The target is a bacterial DUF5615 domain-containing protein.

Target sequence: MKFWIDAQLPPLLAEWLFAQFNVEAFSLRALGLHDAADAVIFQAAQQQGVVLISKDSDFVELLSRYGPPPQLIWVTCGNVTNRQLQTVFDKTFAESLELLSAGQAMVEIG

Starting minibinder: DEEYIKVLKLFFKMVELVEKMGYEYMGKEPDPENPEFIRYTFISKKDGRELYIKLRKKDSSGKPQLIVRLPV

Predicted starting complex, target first:
Amino acid sequence: MKFWIDAQLPPLLAEWLFAQFNVEAFSLRALGLHDAADAVIFQAAQQQGVVLISKDSDFVELLSRYGPPPQLIWVTCGNVTNRQLQTVFDKTFAESLELLSAGQAMVEIG
Amino acid sequence: DEEYIKVLKLFFKMVELVEKMGYEYMGKEPDPENPEFIRYTFISKKDGRELYIKLRKKDSSGKPQLIVRLPV
């Protein structure tokens, strides 16, 4: 299971998720997609079958319209510090993985 | 109809999974944030945090959809 992290989230979240949960994660910046339109990002994520992690409700609409793949973790917990965000993921990411692995398309964290 | 049946099967699978995670079903209502969805509320037996499963059958322009919202 591979994760792509939207540019609105901290760029080091990818390394932190690998360190904490042993998952393969890449920022959109590292992929050269950080300036791409949401539809372009969604199409690329679909082709690779990845899980998007994003605050952007545009990906919720795209997933509603086109269905999975990709899968989505939608972060709605507002403006939080990087430390607070890590705490949120410490509490929720293992459960998110179980739901996504069981076939759920969209998990909201907020 | 086939899309909705697939989503319903997934819904019951998600209910089973969240109950195994230690959540207990408490009730359903129209989602106050988006009334196209029915919001099923689950409460953690450990700490009382609320988990929601949100299900949309079909709106005038959309497909069925299932969202699981984890507590923070």

Every structure and every verdict on binding here comes from computation, and none from measurement.

We begin by changing the binder's glutamine 65 to phenylalanine, on its fourth strand, where the glutamine rests against the target's Ser64. The variant outperforms the starting design in silico and becomes the incumbent. The ring keeps that contact and also reaches the target's Leu63 and Met106, which suggests that this patch prefers a nonpolar side chain.

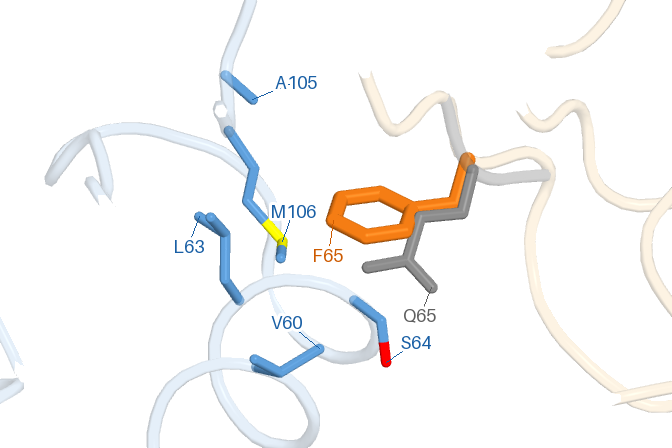
Glutamine 65 (gray) to phenylalanine (orange), with the target's Val60, Leu63, Ser64 and Met106 in blue. Each close-up shows one of several predicted models, with close polar atoms joined by dashes; only those that persist from model to model count as bonds in the text.

Next door, we change leucine 66 to valine. The leucine lies against the target's Gln104 and hydrogen-bonds to it through the backbone. The computed result is a tie, so the incumbent stays. Valine preserves both interactions, so the longer side chain seems unnecessary.

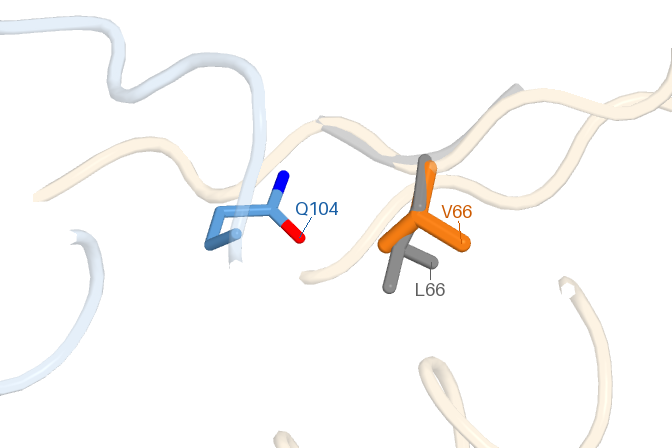
Leucine 66 to valine, beside the target's Gln104.

Now take glutamate 2 to leucine, at the start of the binder's first helix, where the glutamate has no lasting contact with the target. This variant underperforms in silico and is dropped. Leucine finds no partner either, and the contacts leave the loss unexplained.

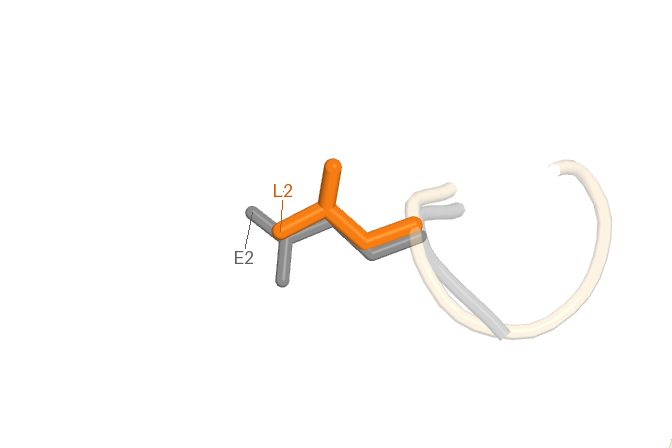
Glutamate 2 to leucine, with no target residue near enough to draw.

Three substitutions come together: leucine 17 to methionine, leucine 66 to isoleucine and arginine 69 to alanine. In the incumbent, helix residue Leu17 touches the target's Leu99, and Leu66 its Gln104. Arg69, on the fourth strand, forms a salt bridge with the target's Glu108 and a hydrogen bond to its Gly110 backbone. In silico, the combination underperforms. Methionine shifts to the target's Glu98 and Ala102, isoleucine behaves as leucine did, and alanine gives up both polar interactions. The missing salt bridge is a plausible cause, though the binder also loses packing around the target's Leu99.

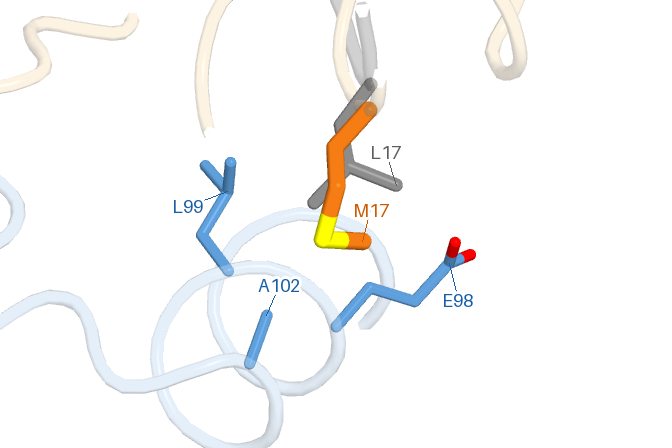
Leucine 17 to methionine, near the target's Glu98, Leu99 and Ala102.

What about arginine 69 to glutamate alone, reversing the charge that pairs with the target's Glu108? It underperforms the incumbent by a wide margin in silico. The binder can no longer be placed reliably, probably because an attraction has become a repulsion between carboxylates.

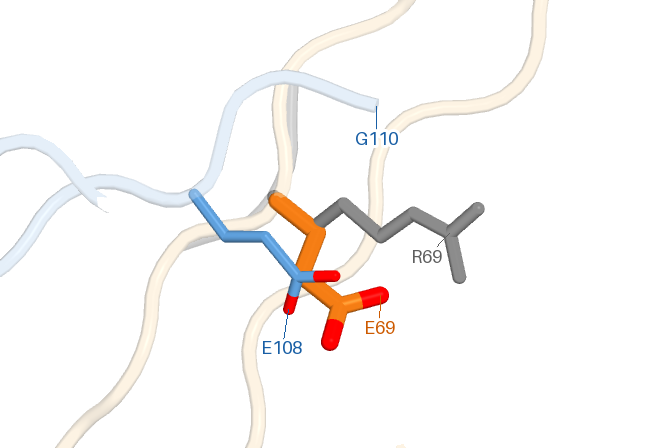
Arginine 69 to glutamate, overlaid on the earlier pose, with the target's Glu108 and Gly110.

The next variant combines leucine 10 to tyrosine, valine 68 to leucine and proline 71 to asparagine. On the helix, Leu10 meets the target's Gly103. On the fourth strand, Val68 sits against the target's Leu99 and Gln104 and pairs with its Glu108 backbone, while Pro71 grazes its Thr92. Together they underperform badly in silico. Tyrosine hydrogen-bonds to the target's Gln104, leucine keeps the valine's partners, and asparagine brushes the target's Gly110. However, the binder's Lys13 and Met14 lose packing contacts. Extra bulk may be displacing the helix, but we cannot blame any one substitution.

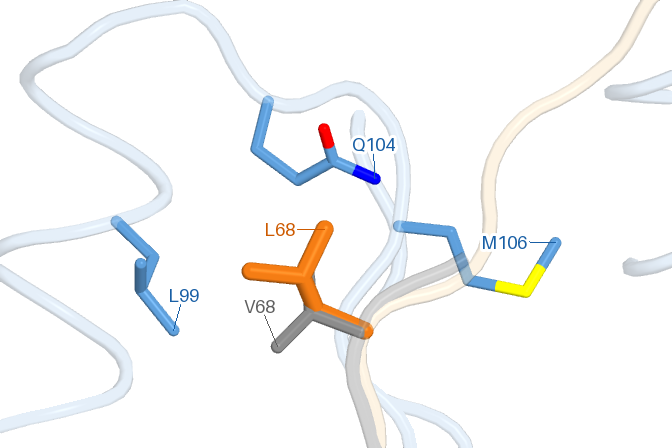
Valine 68 to leucine, among the target's Leu99, Gln104 and Met106.

Staying at that spot against the target's Leu99 and Gln104, we change only valine 68 to tryptophan. This variant greatly underperforms in silico, and no dependable binding arrangement emerges. The likely reading is that a space suited to valine cannot hold an indole ring while the strands stay paired.

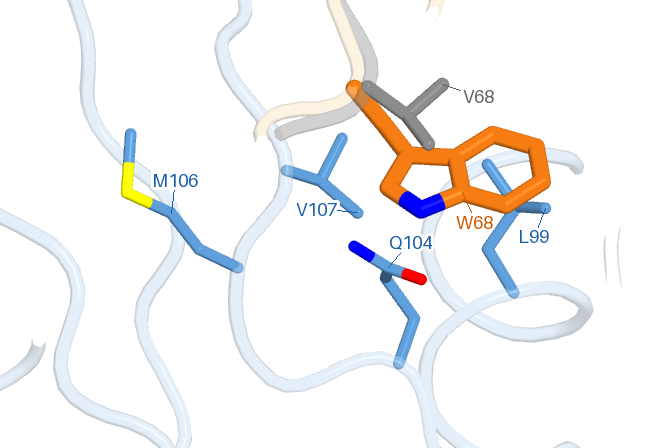
Valine 68 to tryptophan, with the target's Leu99, Gln104, Met106 and Val107.

Now come lysine 63 to tyrosine, arginine 69 to histidine and valine 72 to tryptophan. The lysine, in a loop, hydrogen-bonds to the backbone of the target's Arg65. The arginine pairs with the target's Glu108, and the terminal valine touches its Val88, Ile109 and Gly110. The set underperforms in silico. Tyrosine trades the hydrogen bond for contact with the target's Ser64, and tryptophan exchanges the target's Ile109 for Lys91. Histidine, usually uncharged, loses the salt bridge, a suspect consistent with the earlier variants, though not isolated here.

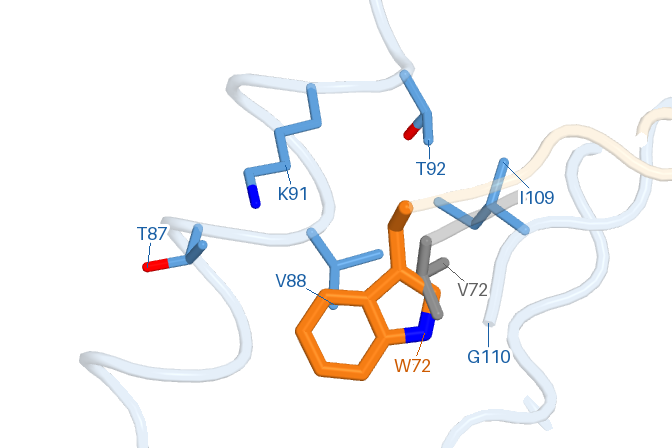
Valine 72 to tryptophan, near the target's Val88, Lys91, Ile109 and Gly110.

Consider leucine 10 to glutamine, valine 15 to alanine and phenylalanine 65 to isoleucine. The leucine touches the target's Gly103, the valine is a helix residue off the interface, and the phenylalanine covers the target's Leu63, Ser64 and Met106. This variant outperforms in silico, and all three substitutions carry forward. Glutamine hydrogen-bonds to the target's Gln104 and Gly103 backbone, while isoleucine retains its Ser64 and Met106. The binder's Lys54 and Arg56 also gain salt bridges to the target's Glu108 and Glu61, respectively. Better polar pairing may explain the gain, but the credit cannot be divided.

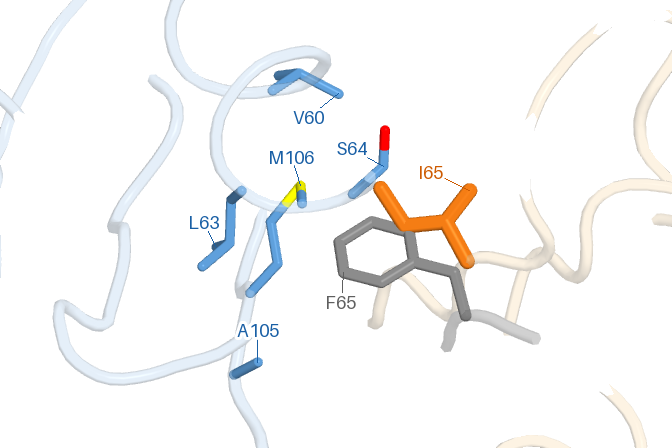
Phenylalanine 65 to isoleucine, with the target's Val60, Leu63, Ser64 and Met106.

On the third strand, we change arginine 49 to lysine, where the arginine only skims the target's Lys91. The two designs are level in silico, and arginine stays. The new lysine sits close to that positively charged neighbor, apparently at little cost.

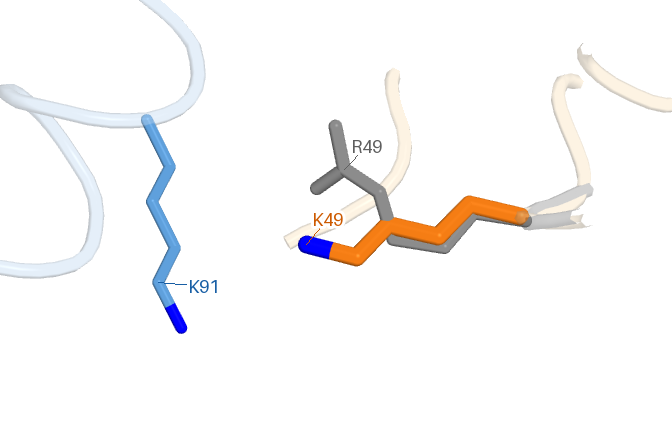
Arginine 49 to lysine, beside the target's Lys91.

Back on the fourth strand, we try leucine 70 to serine. The leucine nestles among the target's Thr92, Glu95, Ser96, Leu99, Val107 and Ile109. In silico, serine underperforms severely. Of that packing, only the Thr92 contact survives, although the backbone now pairs with the target's Gly110 as well as Glu108. Hydrogen bonding apparently cannot make up for the lost hydrophobic burial.

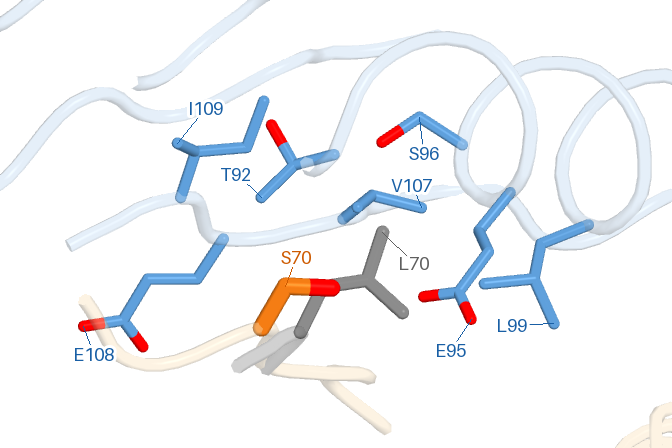
Leucine 70 to serine, amid the target's Thr92, Glu95, Ser96, Leu99, Val107 and Ile109.

Next is isoleucine 65 to methionine, at the contact with the target's Ser64 and Met106. The prediction hardly moves, so we keep isoleucine. Methionine touches the same partners, suggesting that several nonpolar shapes will serve.

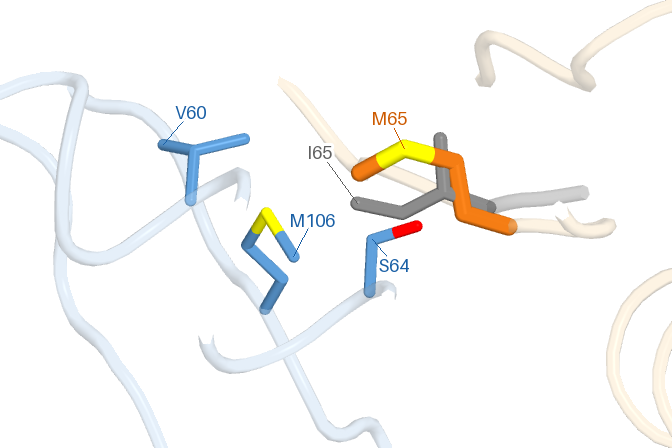
Isoleucine 65 to methionine, near the target's Val60, Ser64 and Met106.

Another variant joins glutamine 10 to arginine, methionine 21 to glycine and isoleucine 67 to valine. The glutamine bonds to the target's Gly103 and Gln104, the helical methionine lies across its Glu95, Glu98 and Leu99, and the isoleucine meets its Met106. This one matches the incumbent in silico and is not kept. Arginine and glycine both disengage, while valine adds contact with the target's Glu108 and the binder's Leu70 pairs with the target's Gly110 backbone. Gains along the strand may offset losses along the helix.

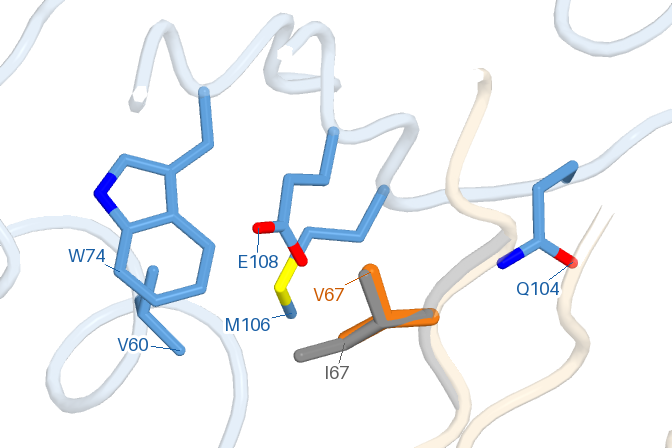
Isoleucine 67 to valine, with the target's Trp74, Met106 and Glu108.

In the loop, we change lysine 63 to arginine. By now the lysine only brushes the target's Ser64 and Arg65. The computed outcome is a draw, leaving the incumbent in place. Arginine leans on both residues and hydrogen-bonds to the serine's backbone, but such peripheral contacts seem to add little.

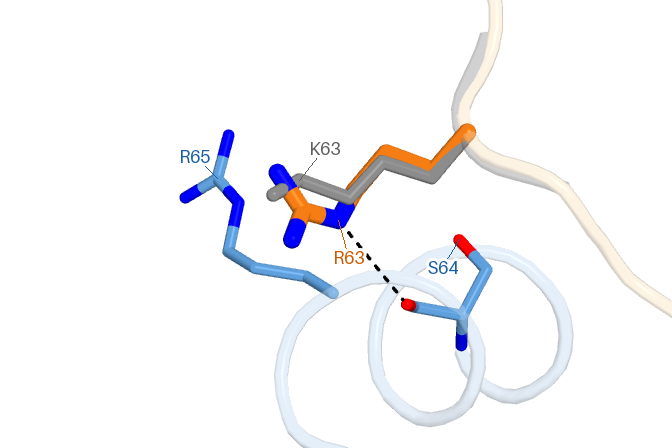
Lysine 63 to arginine, beside the target's Ser64 and Arg65.

Then we have proline 71 to lysine, at the end of the fourth strand, where proline grazes the target's Thr92. The variant outperforms in silico and takes over as incumbent. Lysine itself scarcely reaches the target's Gly110, but the binder's Leu70 gains backbone pairing with that glycine while shedding some packing. The binder's Arg49 also bonds to the target's Lys91 backbone and forms a salt bridge with its Glu95. Removing proline may let the strand settle more fully, although these contacts have also appeared in variants that brought no gain.

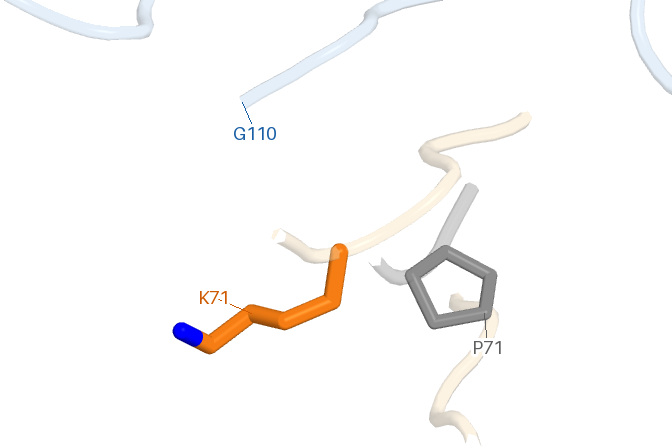
Proline 71 to lysine, near the target's Gly110.

We turn to valine 68 to lysine. The valine sits against the target's Leu99 and Gln104, its backbone paired with the target's Met106 and Glu108. Lysine underperforms heavily in silico, and the complex has no trustworthy predicted arrangement. A long, charged side chain presumably fits poorly in this tight, largely nonpolar space.

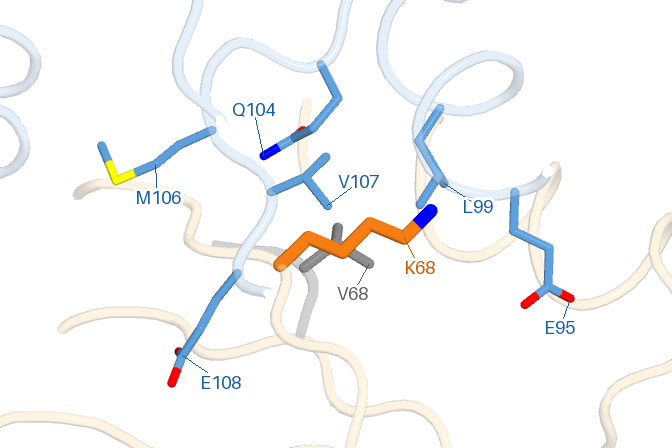
Valine 68 to lysine, overlaid on the earlier pose, with the target's Leu99, Gln104, Met106 and Glu108.

On the helix, we change methionine 21 to arginine, where methionine touches the target's Glu95 and Glu98. Neither design pulls ahead in silico, and methionine stays. Arginine makes a salt bridge with the latter glutamate, but the binder's Leu17 loses the target's Leu99, so the effects may cancel.

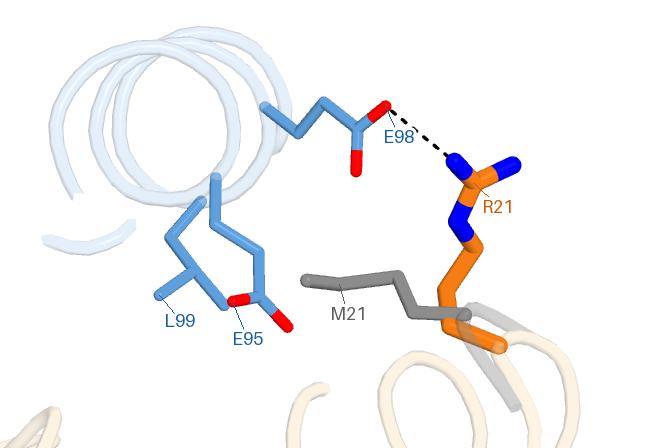
Methionine 21 to arginine, facing the target's Glu95, Glu98 and Leu99.

Now take valine 18 to alanine, serine 61 to proline and arginine 69 to lysine. The helical valine just reaches the target's Leu99, the loop serine has no stable partner, and the arginine engages the target's Glu108 and Gly110. The variant runs even with the incumbent in silico and is set aside. Lysine keeps the salt bridge without the hydrogen bond to the glycine, supporting the idea that positive charge matters most here.

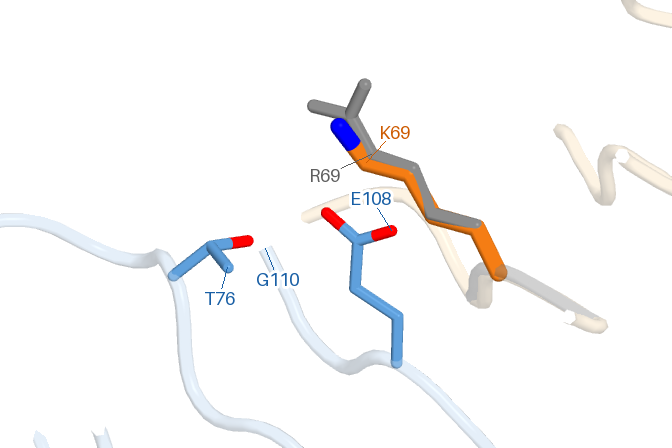
Arginine 69 to lysine, with the target's Thr76, Glu108 and Gly110.

With lysine 13 to asparagine, we alter a helix residue that hydrogen-bonds to the backbone of the target's Ala102. Performance in silico is essentially unchanged, and lysine stays. That bond disappears, as do those from the binder's Gln10 to the target's Gly103 and Gln104, so these polar contacts appear dispensable.

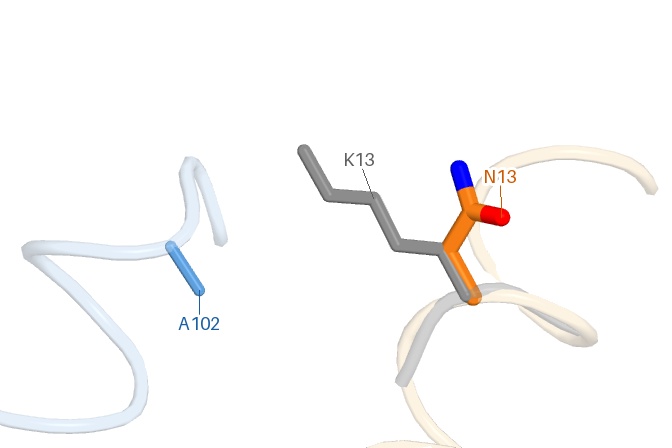
Lysine 13 to asparagine, beside the target's Ala102.

The best design overall therefore carries leucine 10 to glutamine, valine 15 to alanine, glutamine 65 to isoleucine and proline 71 to lysine. It far outperforms the starting design in silico, and its interface is predicted with confidence.

Final sequence: DEEYIKVLKQFFKMAELVEKMGYEYMGKEPDPENPEFIRYTFISKKDGRELYIKLRKKDSSGKPILIVRLKV

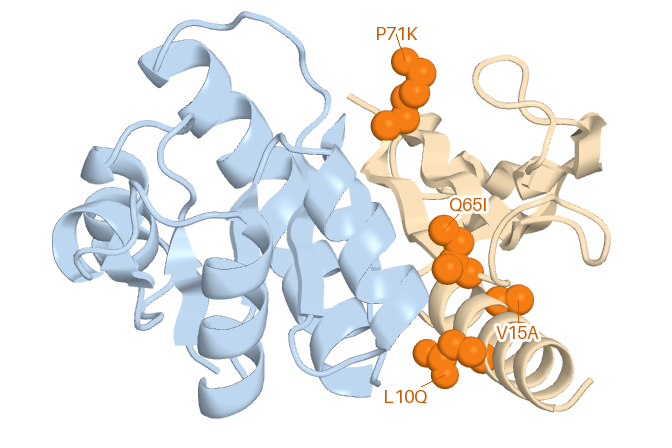
The final complex, with the target pale blue, the binder pale orange and the side chains changed from the start as orange spheres.

So what does this target want? The predictions favor a binder strand that pairs with the target's backbone from Gln104 to Gly110, preferably without proline at binder position 71. Along that strand, they favor a nonpolar residue at 65, such as isoleucine, methionine or phenylalanine, and a compact valine at 68. Position 69 does best with arginine or lysine facing the target's Glu108, and position 70 with leucine filling the space between the target's helix and strand.

The binder's helix looks more forgiving at 13 and 21, and extra polar contacts at the margins do not reliably improve predicted binding. What the predictions most clearly warn against is bulk or charge at 68, a negative charge at 69, and a small polar side chain at 70.